# Reshaping a nanobody against a GIY-YIG domain protein

The surface covered by this nanobody had three parts: an exposed stretch of β-strand, a neighboring helix that mixed greasy and charged side chains, and a proline-containing tail at the C-terminus. It belonged to a GIY-YIG domain-containing protein from candidate division MSBL1. Nothing here was measured at the bench, and every structure and outcome came from a predictive model.

Target sequence: MYYVYMLRLSDNSIYTGFTSDLEGRIKAHKSGRGSKYVKGRLPLKLVYVEKHKSRSEVMHRENQIKKWSKEKKEKLIQNQKPLKP

Starting nanobody: QVQLVESGGGSVQAGGSLRLSCAASGKIRGIFAMGWFRQAPGKEREGVAALEFVLGSTYYADSVKGRFTVSLDNAKNTVYLQMNSLKPEDTALYYCAAARALDWELLRPGNYDYWGQGTQVTVSA

Residues are numbered sequentially along each chain, without an antibody numbering scheme. At the outset, the binder's CDR3 loop lay against the target's helix and strand, while CDR1 and CDR2 reached the strand and tail. A script chose the substitutions, and each step was compared with the parent, meaning the highest-ranked design up to that point.

Step 1. F32M/L55M made predicted binding stronger. In the binder's CDR1, Phe32 had rested on the target's Val47, Tyr48, Val49 and Gln80, and methionine kept the strand contacts while letting go of Gln80. Position 55 in CDR2 stayed peripheral, grazing the target's Tyr3 and Lys51 instead of Tyr3 and Glu23. The binder's framework residue Leu72 also reached the target's Leu83. A flexible, greasy methionine may have fitted the strand more easily than a rigid ring, but neither substitution was tested alone. Both were carried forward.

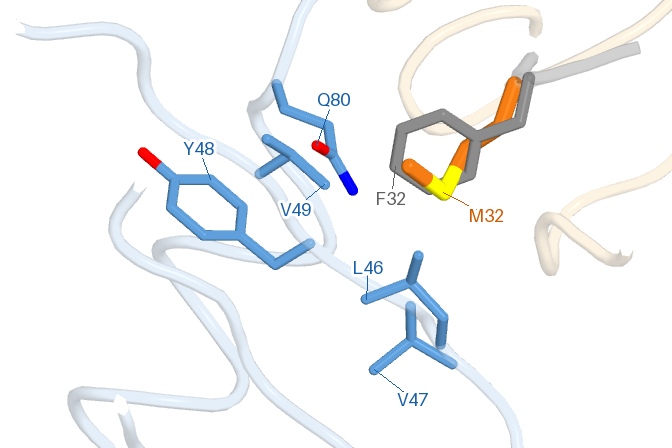
F32M beside target residues Leu46 to Val49 and Gln80, with the old side chain in gray, the new one in orange and the target's residues in blue. Only one of the repeated predictions is pictured each time, with dashes for its possible hydrogen bonds; a bond that most other predictions lack is treated as absent in the text.

Step 2. With M55L/A101V, computed binding fell sharply, and the model could no longer place the nanobody reliably. The binder's Ala101, in CDR3, had sat against the target's Lys45, where a branched valine may have been too bulky. Since the starting design had docked with leucine at 55, valine was the likelier cause, though this pair could not prove it.

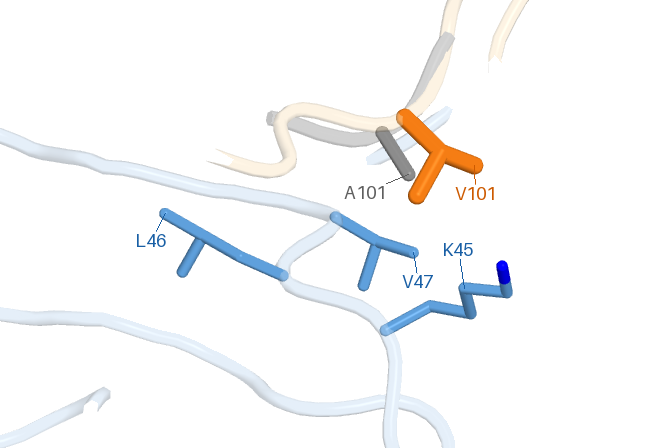
A101V shown with target residues Lys45, Leu46 and Val47.

Step 3. I28V/M32S ranked far lower and yielded no dependable complex. In the parent, the binder's Ile28 touched Pro82 in the target's tail, and its Met32 covered the strand from Val47 to Val49. Both substitutions shortened a nonpolar side chain, and serine added a polar group, so the pair plausibly left too little greasy surface on CDR1.

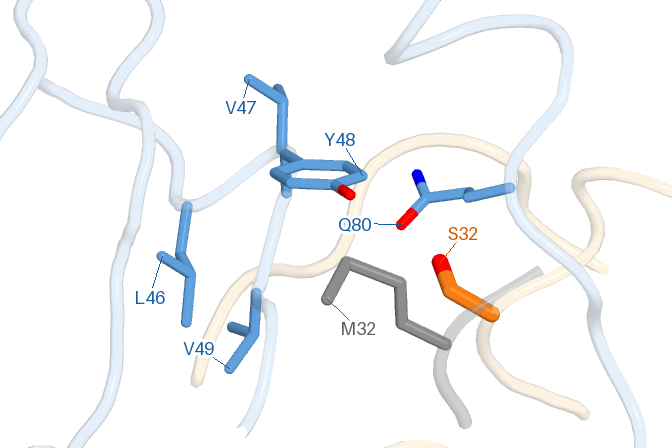
M32S next to the target's Leu46 to Val49 and Gln80.

Step 4. The calculation strongly disfavored Y59R/W104R, finding no convincing docked arrangement. The binder's Tyr59, in CDR2, had no consistent partner at this stage, but its Trp104, in CDR3, lay across the target's Leu22, Glu23, Ile26 and Leu46. Arginine would put a positive charge on that largely hydrophobic patch, a likely cost even with Glu23 nearby. The share due to Y59R was unknown.

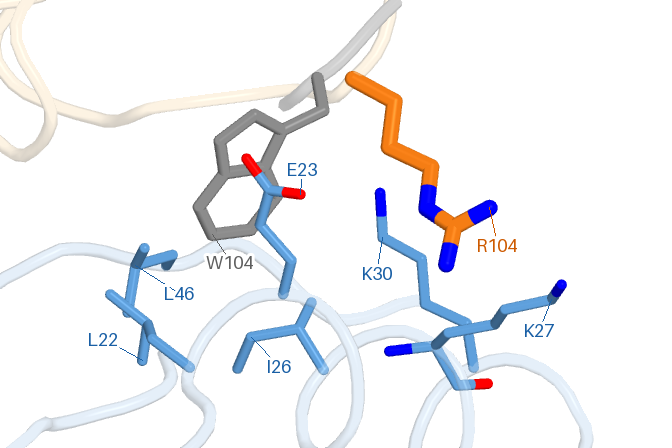
W104R among target residues Leu22, Glu23, Ile26, Lys27, Lys30 and Leu46.

Step 5. F53R/D103Y was much less likely to bind, by the model, which settled on no clear orientation. The binder's Phe53, in CDR2, had leaned on the target's Pro82 and Leu83, while its Asp103, in CDR3, formed a salt bridge with the target's Lys30. The pair put a charge at a greasy contact and removed one from an ionic contact. Either could have accounted for the drop.

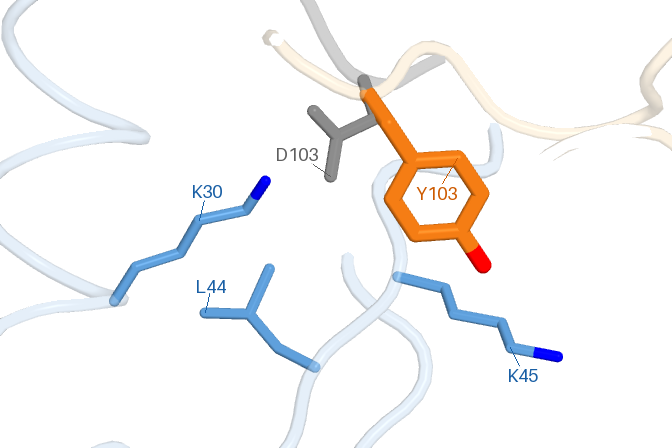
D103Y laid onto the earlier design's pose, near target residues Lys30, Leu44 and Lys45.

Step 6. Computed binding went up with F53L/W104Y, and this variant became the parent. Both new side chains touched less: Leu53 only brushed the target's Leu83 to Pro85, and Tyr104 kept the target's Glu23 and Ile26 but gave up Leu22 and Leu46. Elsewhere, the binder's Met32 traded the target's Tyr48 for Leu46 and Leu83, and its Val54 gained the target's Tyr3. The binder's Arg29 lost a hydrogen bond to the backbone of target Asn79, and its Leu72 left target Leu83. Smaller side chains may have let the loops settle differently, though the gain could not be assigned to either one.

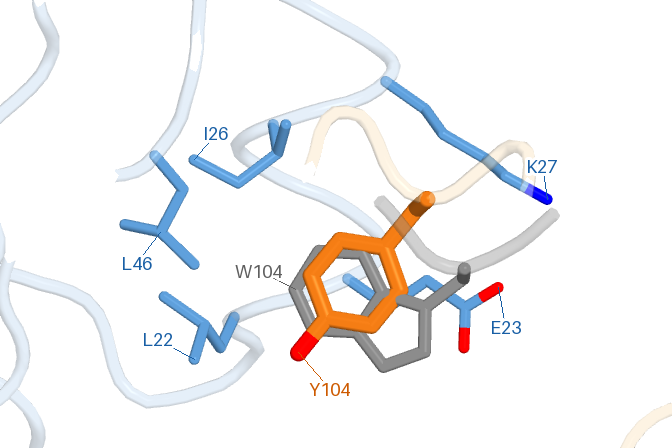
W104Y with the target's Leu22, Glu23, Ile26, Lys27 and Leu46.

Step 7. L102H alone made predicted binding far weaker, leaving the nanobody's position uncertain. The binder's Leu102, in CDR3, had met the target's Leu46 in two ways, through side-chain packing and a hydrogen bond between their backbones. Histidine could in principle make the same backbone bond, so its polar ring was probably a poor neighbor for the target's leucine.

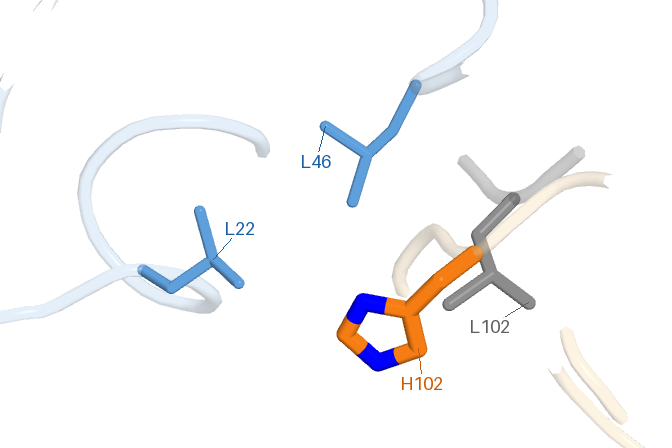
L102H superimposed on the earlier design's pose, beside target residues Leu22 and Leu46.

Step 8. Y104F ranked lower than the parent. Phenylalanine kept the target's Glu23 and Ile26 and added Leu22, while the binder's Leu53 moved against target Leu83. However, the binder's Tyr59 lost its contact with target Glu23, and its Asn111 lost a hydrogen bond to target Lys45. Only a hydroxyl had been removed, so that group evidently mattered. It had no identified hydrogen-bond partner, but may have suited the charged rim of the patch.

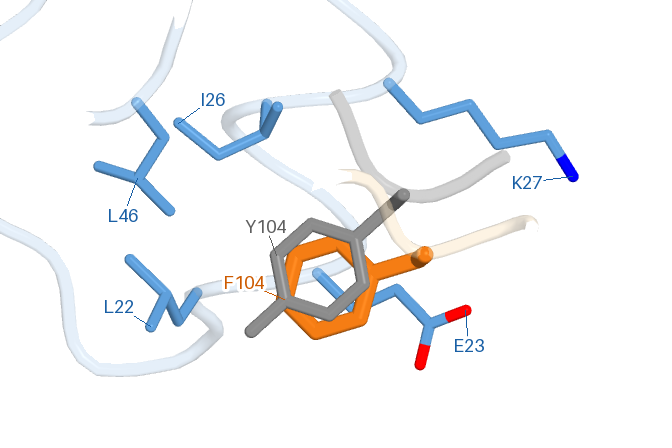
Y104F alongside target residues Leu22, Glu23, Ile26, Lys27 and Leu46.

Step 9. For D103E/G110D, computed binding dropped steeply and no trustworthy complex emerged. The binder's Asp103 had engaged the target's Lys30 through a salt bridge, a backbone hydrogen bond and direct packing. Glutamate preserved the charge, but its extra length may have spoiled that geometry. The binder's Gly110 had no regular contact with the target, yet replacing a glycine could have changed the shape of CDR3.

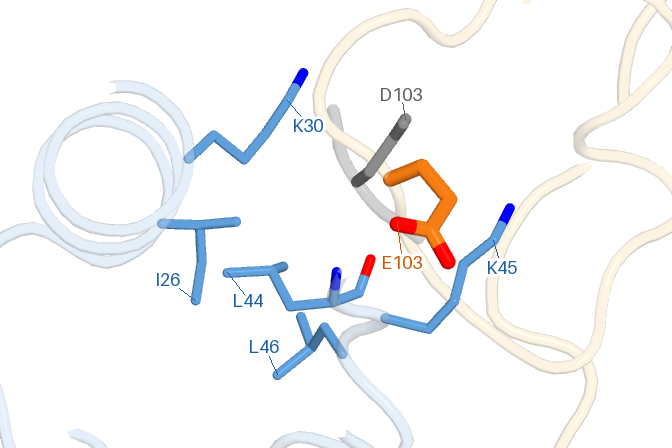
D103E placed on the earlier design's pose, with the target's Ile26, Lys30 and Leu44 to Leu46.

Step 10. G30E/E105D was heavily disfavored by the calculation, and the docking became unreliable. The binder's Gly30, in CDR1, had skimmed the target's tail from Gln80 to Pro82, while its Glu105, in CDR3, also formed a salt bridge with the target's Lys30. A shorter aspartate might have failed to reach that lysine, or the new glutamate might have brought an unwelcome charge near the tail.

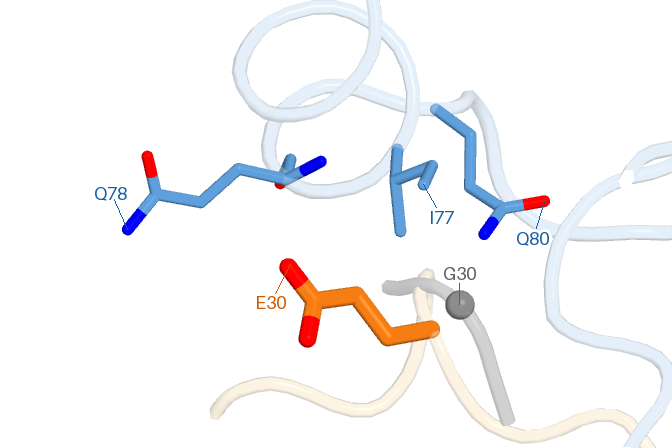
G30E overlaid on the earlier design's pose, near target residues Ile77, Gln78 and Gln80.

Step 11. Predicted binding was weaker with L102Y/Y104L. Tyr102 retained both the packing and the backbone bond with the target's Leu46, and Leu104 still touched the target's Glu23 and Ile26. The differences lay farther away. The binder's Gly30 gained a backbone hydrogen bond with target Gln80, and its Met32 exchanged target Leu83 for Tyr48 and Gln80. The binder's Arg29 and Val54 lost the target's Pro82 and Tyr3, respectively. These mixed shifts did not clearly explain the decline, but position 102 could evidently hold a ring.

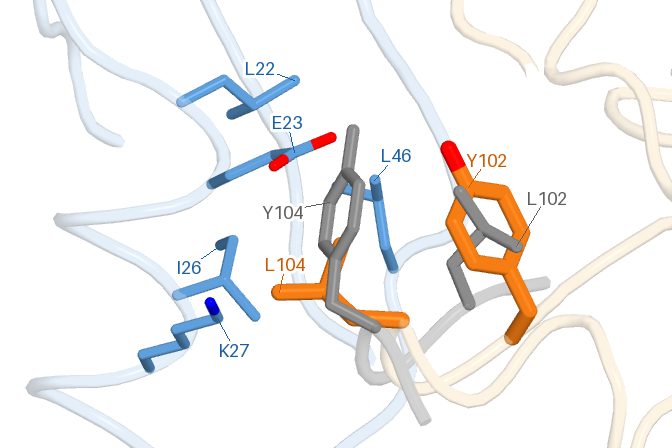
Y104L and L102Y with target residues Leu22, Glu23, Ile26, Lys27 and Leu46.

Step 12. G30Y/I31Q left the nanobody less likely to bind, by the model. In CDR1, Tyr30 made firmer contact with the target's Gln80 than glycine had, but Gln31 lost isoleucine's light touch on the target's Leu83. The binder's Met32 also left Leu83 and picked up the target's Tyr48. Less nonpolar cover over the tail may have outweighed the new contact.

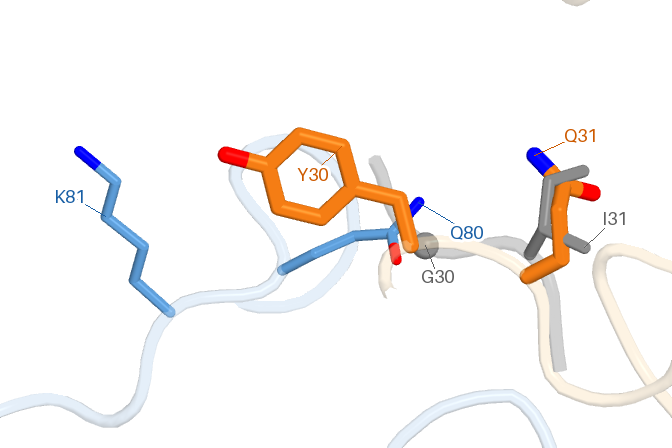
G30Y and I31Q near the target's Gln80 and Lys81.

Step 13. L53I/Y104T ranked far below the parent, with no well-defined binding mode. The binder's Leu53 had only grazed the target's tail, and isoleucine was a close chemical match. Threonine was the more drastic change, retaining a hydroxyl but lacking the ring that had spanned the target's Glu23 and Ile26. That made it the more plausible cause, although it was not isolated.

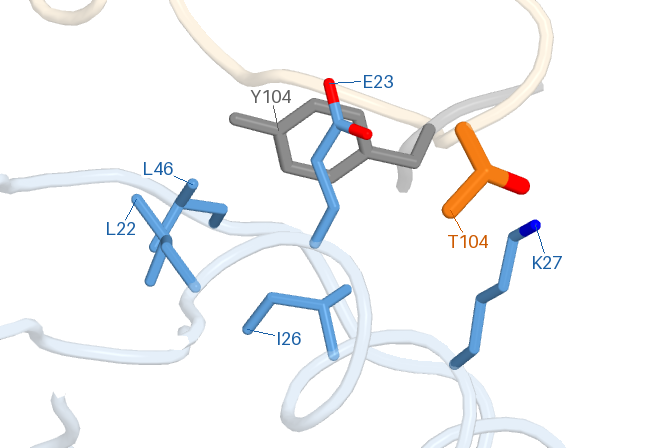
Y104T facing target residues Leu22, Glu23, Ile26, Lys27 and Leu46.

Step 14. The calculation favored L102I, which was kept in the new parent. Isoleucine made the same backbone hydrogen bond and side-chain contact with the target's Leu46. Meanwhile, the binder's Arg29 regained its hydrogen bond to the backbone of target Asn79, and its Met32 recovered target Tyr48. Branching close to the backbone suits extended conformations, so isoleucine may have steadied CDR3 against the strand.

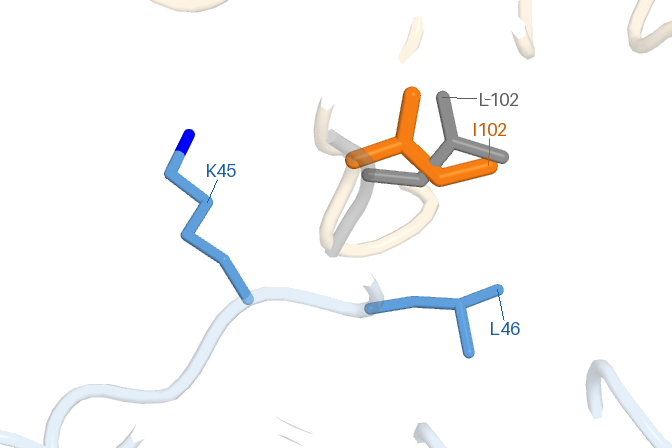
L102I beside the target's Lys45 and Leu46.

Step 15. Y104K sent computed binding far down, and the model lost any firm placement of the nanobody. The binder's Tyr104 had covered the target's Glu23 and Ile26. Lysine might have paired with Glu23, but it offered no flat surface for Ile26 and brought a positive charge near the target's Lys27 and Lys30. As a single substitution, it supported the suspicion about arginine in step 4.

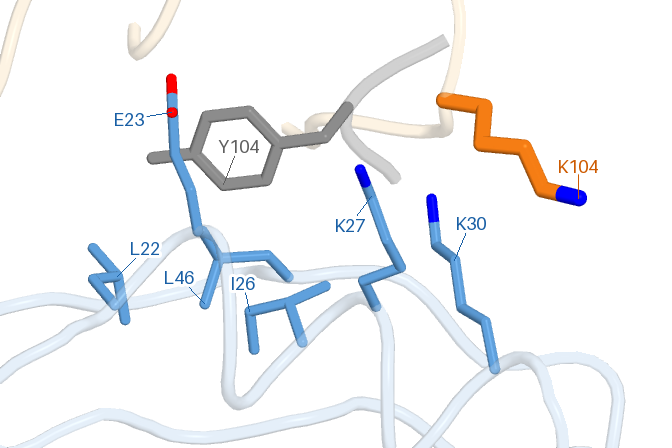
Y104K among the target's Leu22, Glu23, Ile26, Lys27, Lys30 and Leu46.

Step 16. With R29F/M32R, predicted binding was much weaker and the complex was poorly defined. The binder's Arg29 had hydrogen-bonded to the backbone of target Asn79 and rested against Pro82, while its Met32 nestled among the target's Leu46, Val47, Tyr48 and Leu83. Phenylalanine has no side-chain hydrogen-bond donor, and arginine would push a charge into that greasy cluster. Both were plausible liabilities.

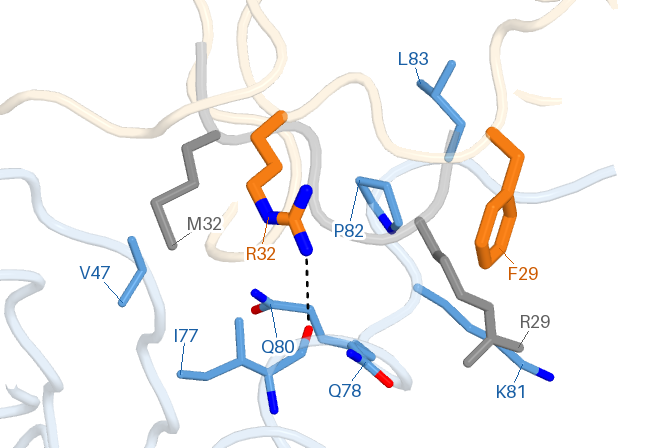
M32R and R29F with target residues Val47, Ile77, Gln78 and Gln80 to Leu83.

Step 17. I31Y/M32W ranked far lower, although the nanobody still docked. Trp32 spread over the target's Leu46 to Val49 and Gln80, but lacked methionine's contact with Leu83. Tyr31 also lost isoleucine's faint contact with that leucine, and the binder's Arg29 no longer bonded to target Asn79. The bulky rings may have displaced CDR1 from the tail, so broader coverage of the strand was not enough.

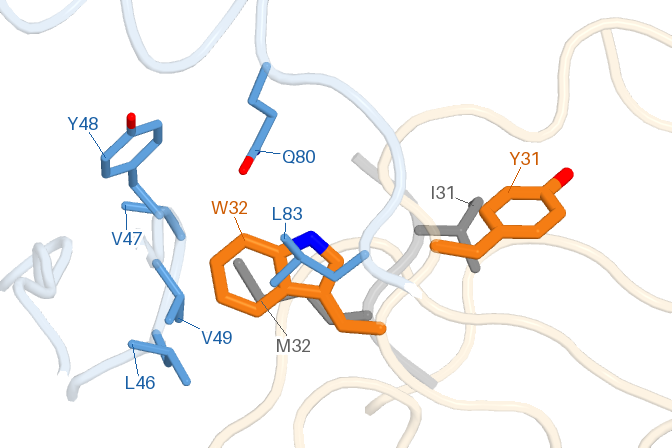
M32W and I31Y beside the target's Leu46 to Val49, Gln80 and Leu83.

The best design overall came from step 14 and carried F32M/F53L/L55M/L102I/W104Y. It ranked far higher than the starting nanobody, and the model was confident in its interface.

Final nanobody: QVQLVESGGGSVQAGGSLRLSCAASGKIRGIMAMGWFRQAPGKEREGVAALELVMGSTYYADSVKGRFTVSLDNAKNTVYLQMNSLKPEDTALYYCAAARAIDYELLRPGNYDYWGQGTQVTVSA

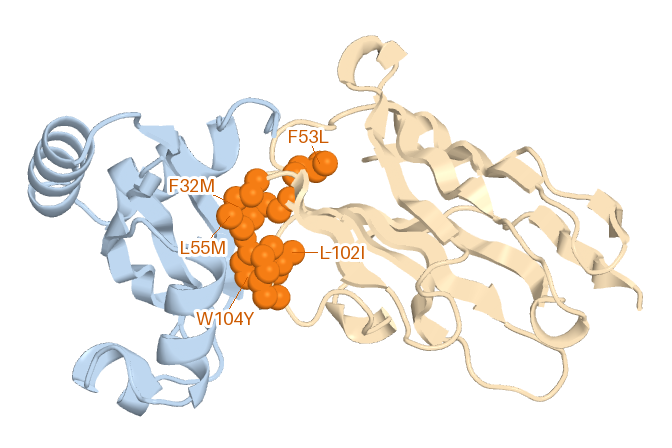
The whole final complex, with the target in pale blue, the binder in pale orange and the side chains that differ from the start as orange spheres.

Against this target, the predictions favored a hydrophobic center with polar contacts around it. The binder's position 102 paired its backbone with the target's Leu46 and did best as isoleucine, next to a small Ala101 against target Lys45. At binder position 32, the top designs used a flexible methionine to link the target's strand with Leu83 in its tail. At binder position 104, tyrosine was preferred over the target's Glu23 and Ile26, with both its ring and its hydroxyl appearing useful.

Around that center, the favored design placed the binder's Asp103 and Glu105 against target Lys30, its Asn111 against target Lys45, and its Arg29 against the backbone of target Asn79. In CDR2, Val54 and Met55 covered the target's Tyr3, and Tyr59 hydrogen-bonded to target Glu23.

The clearest things to avoid, by the model, were histidine at binder position 102 and lysine at 104, with a milder penalty for phenylalanine at 104. Paired substitutions also cautioned, less conclusively, against polar, charged or very bulky residues at 32, enlarging Ala101, adding bulk at 30 and 31, and altering either acidic residue that faced the target's Lys30.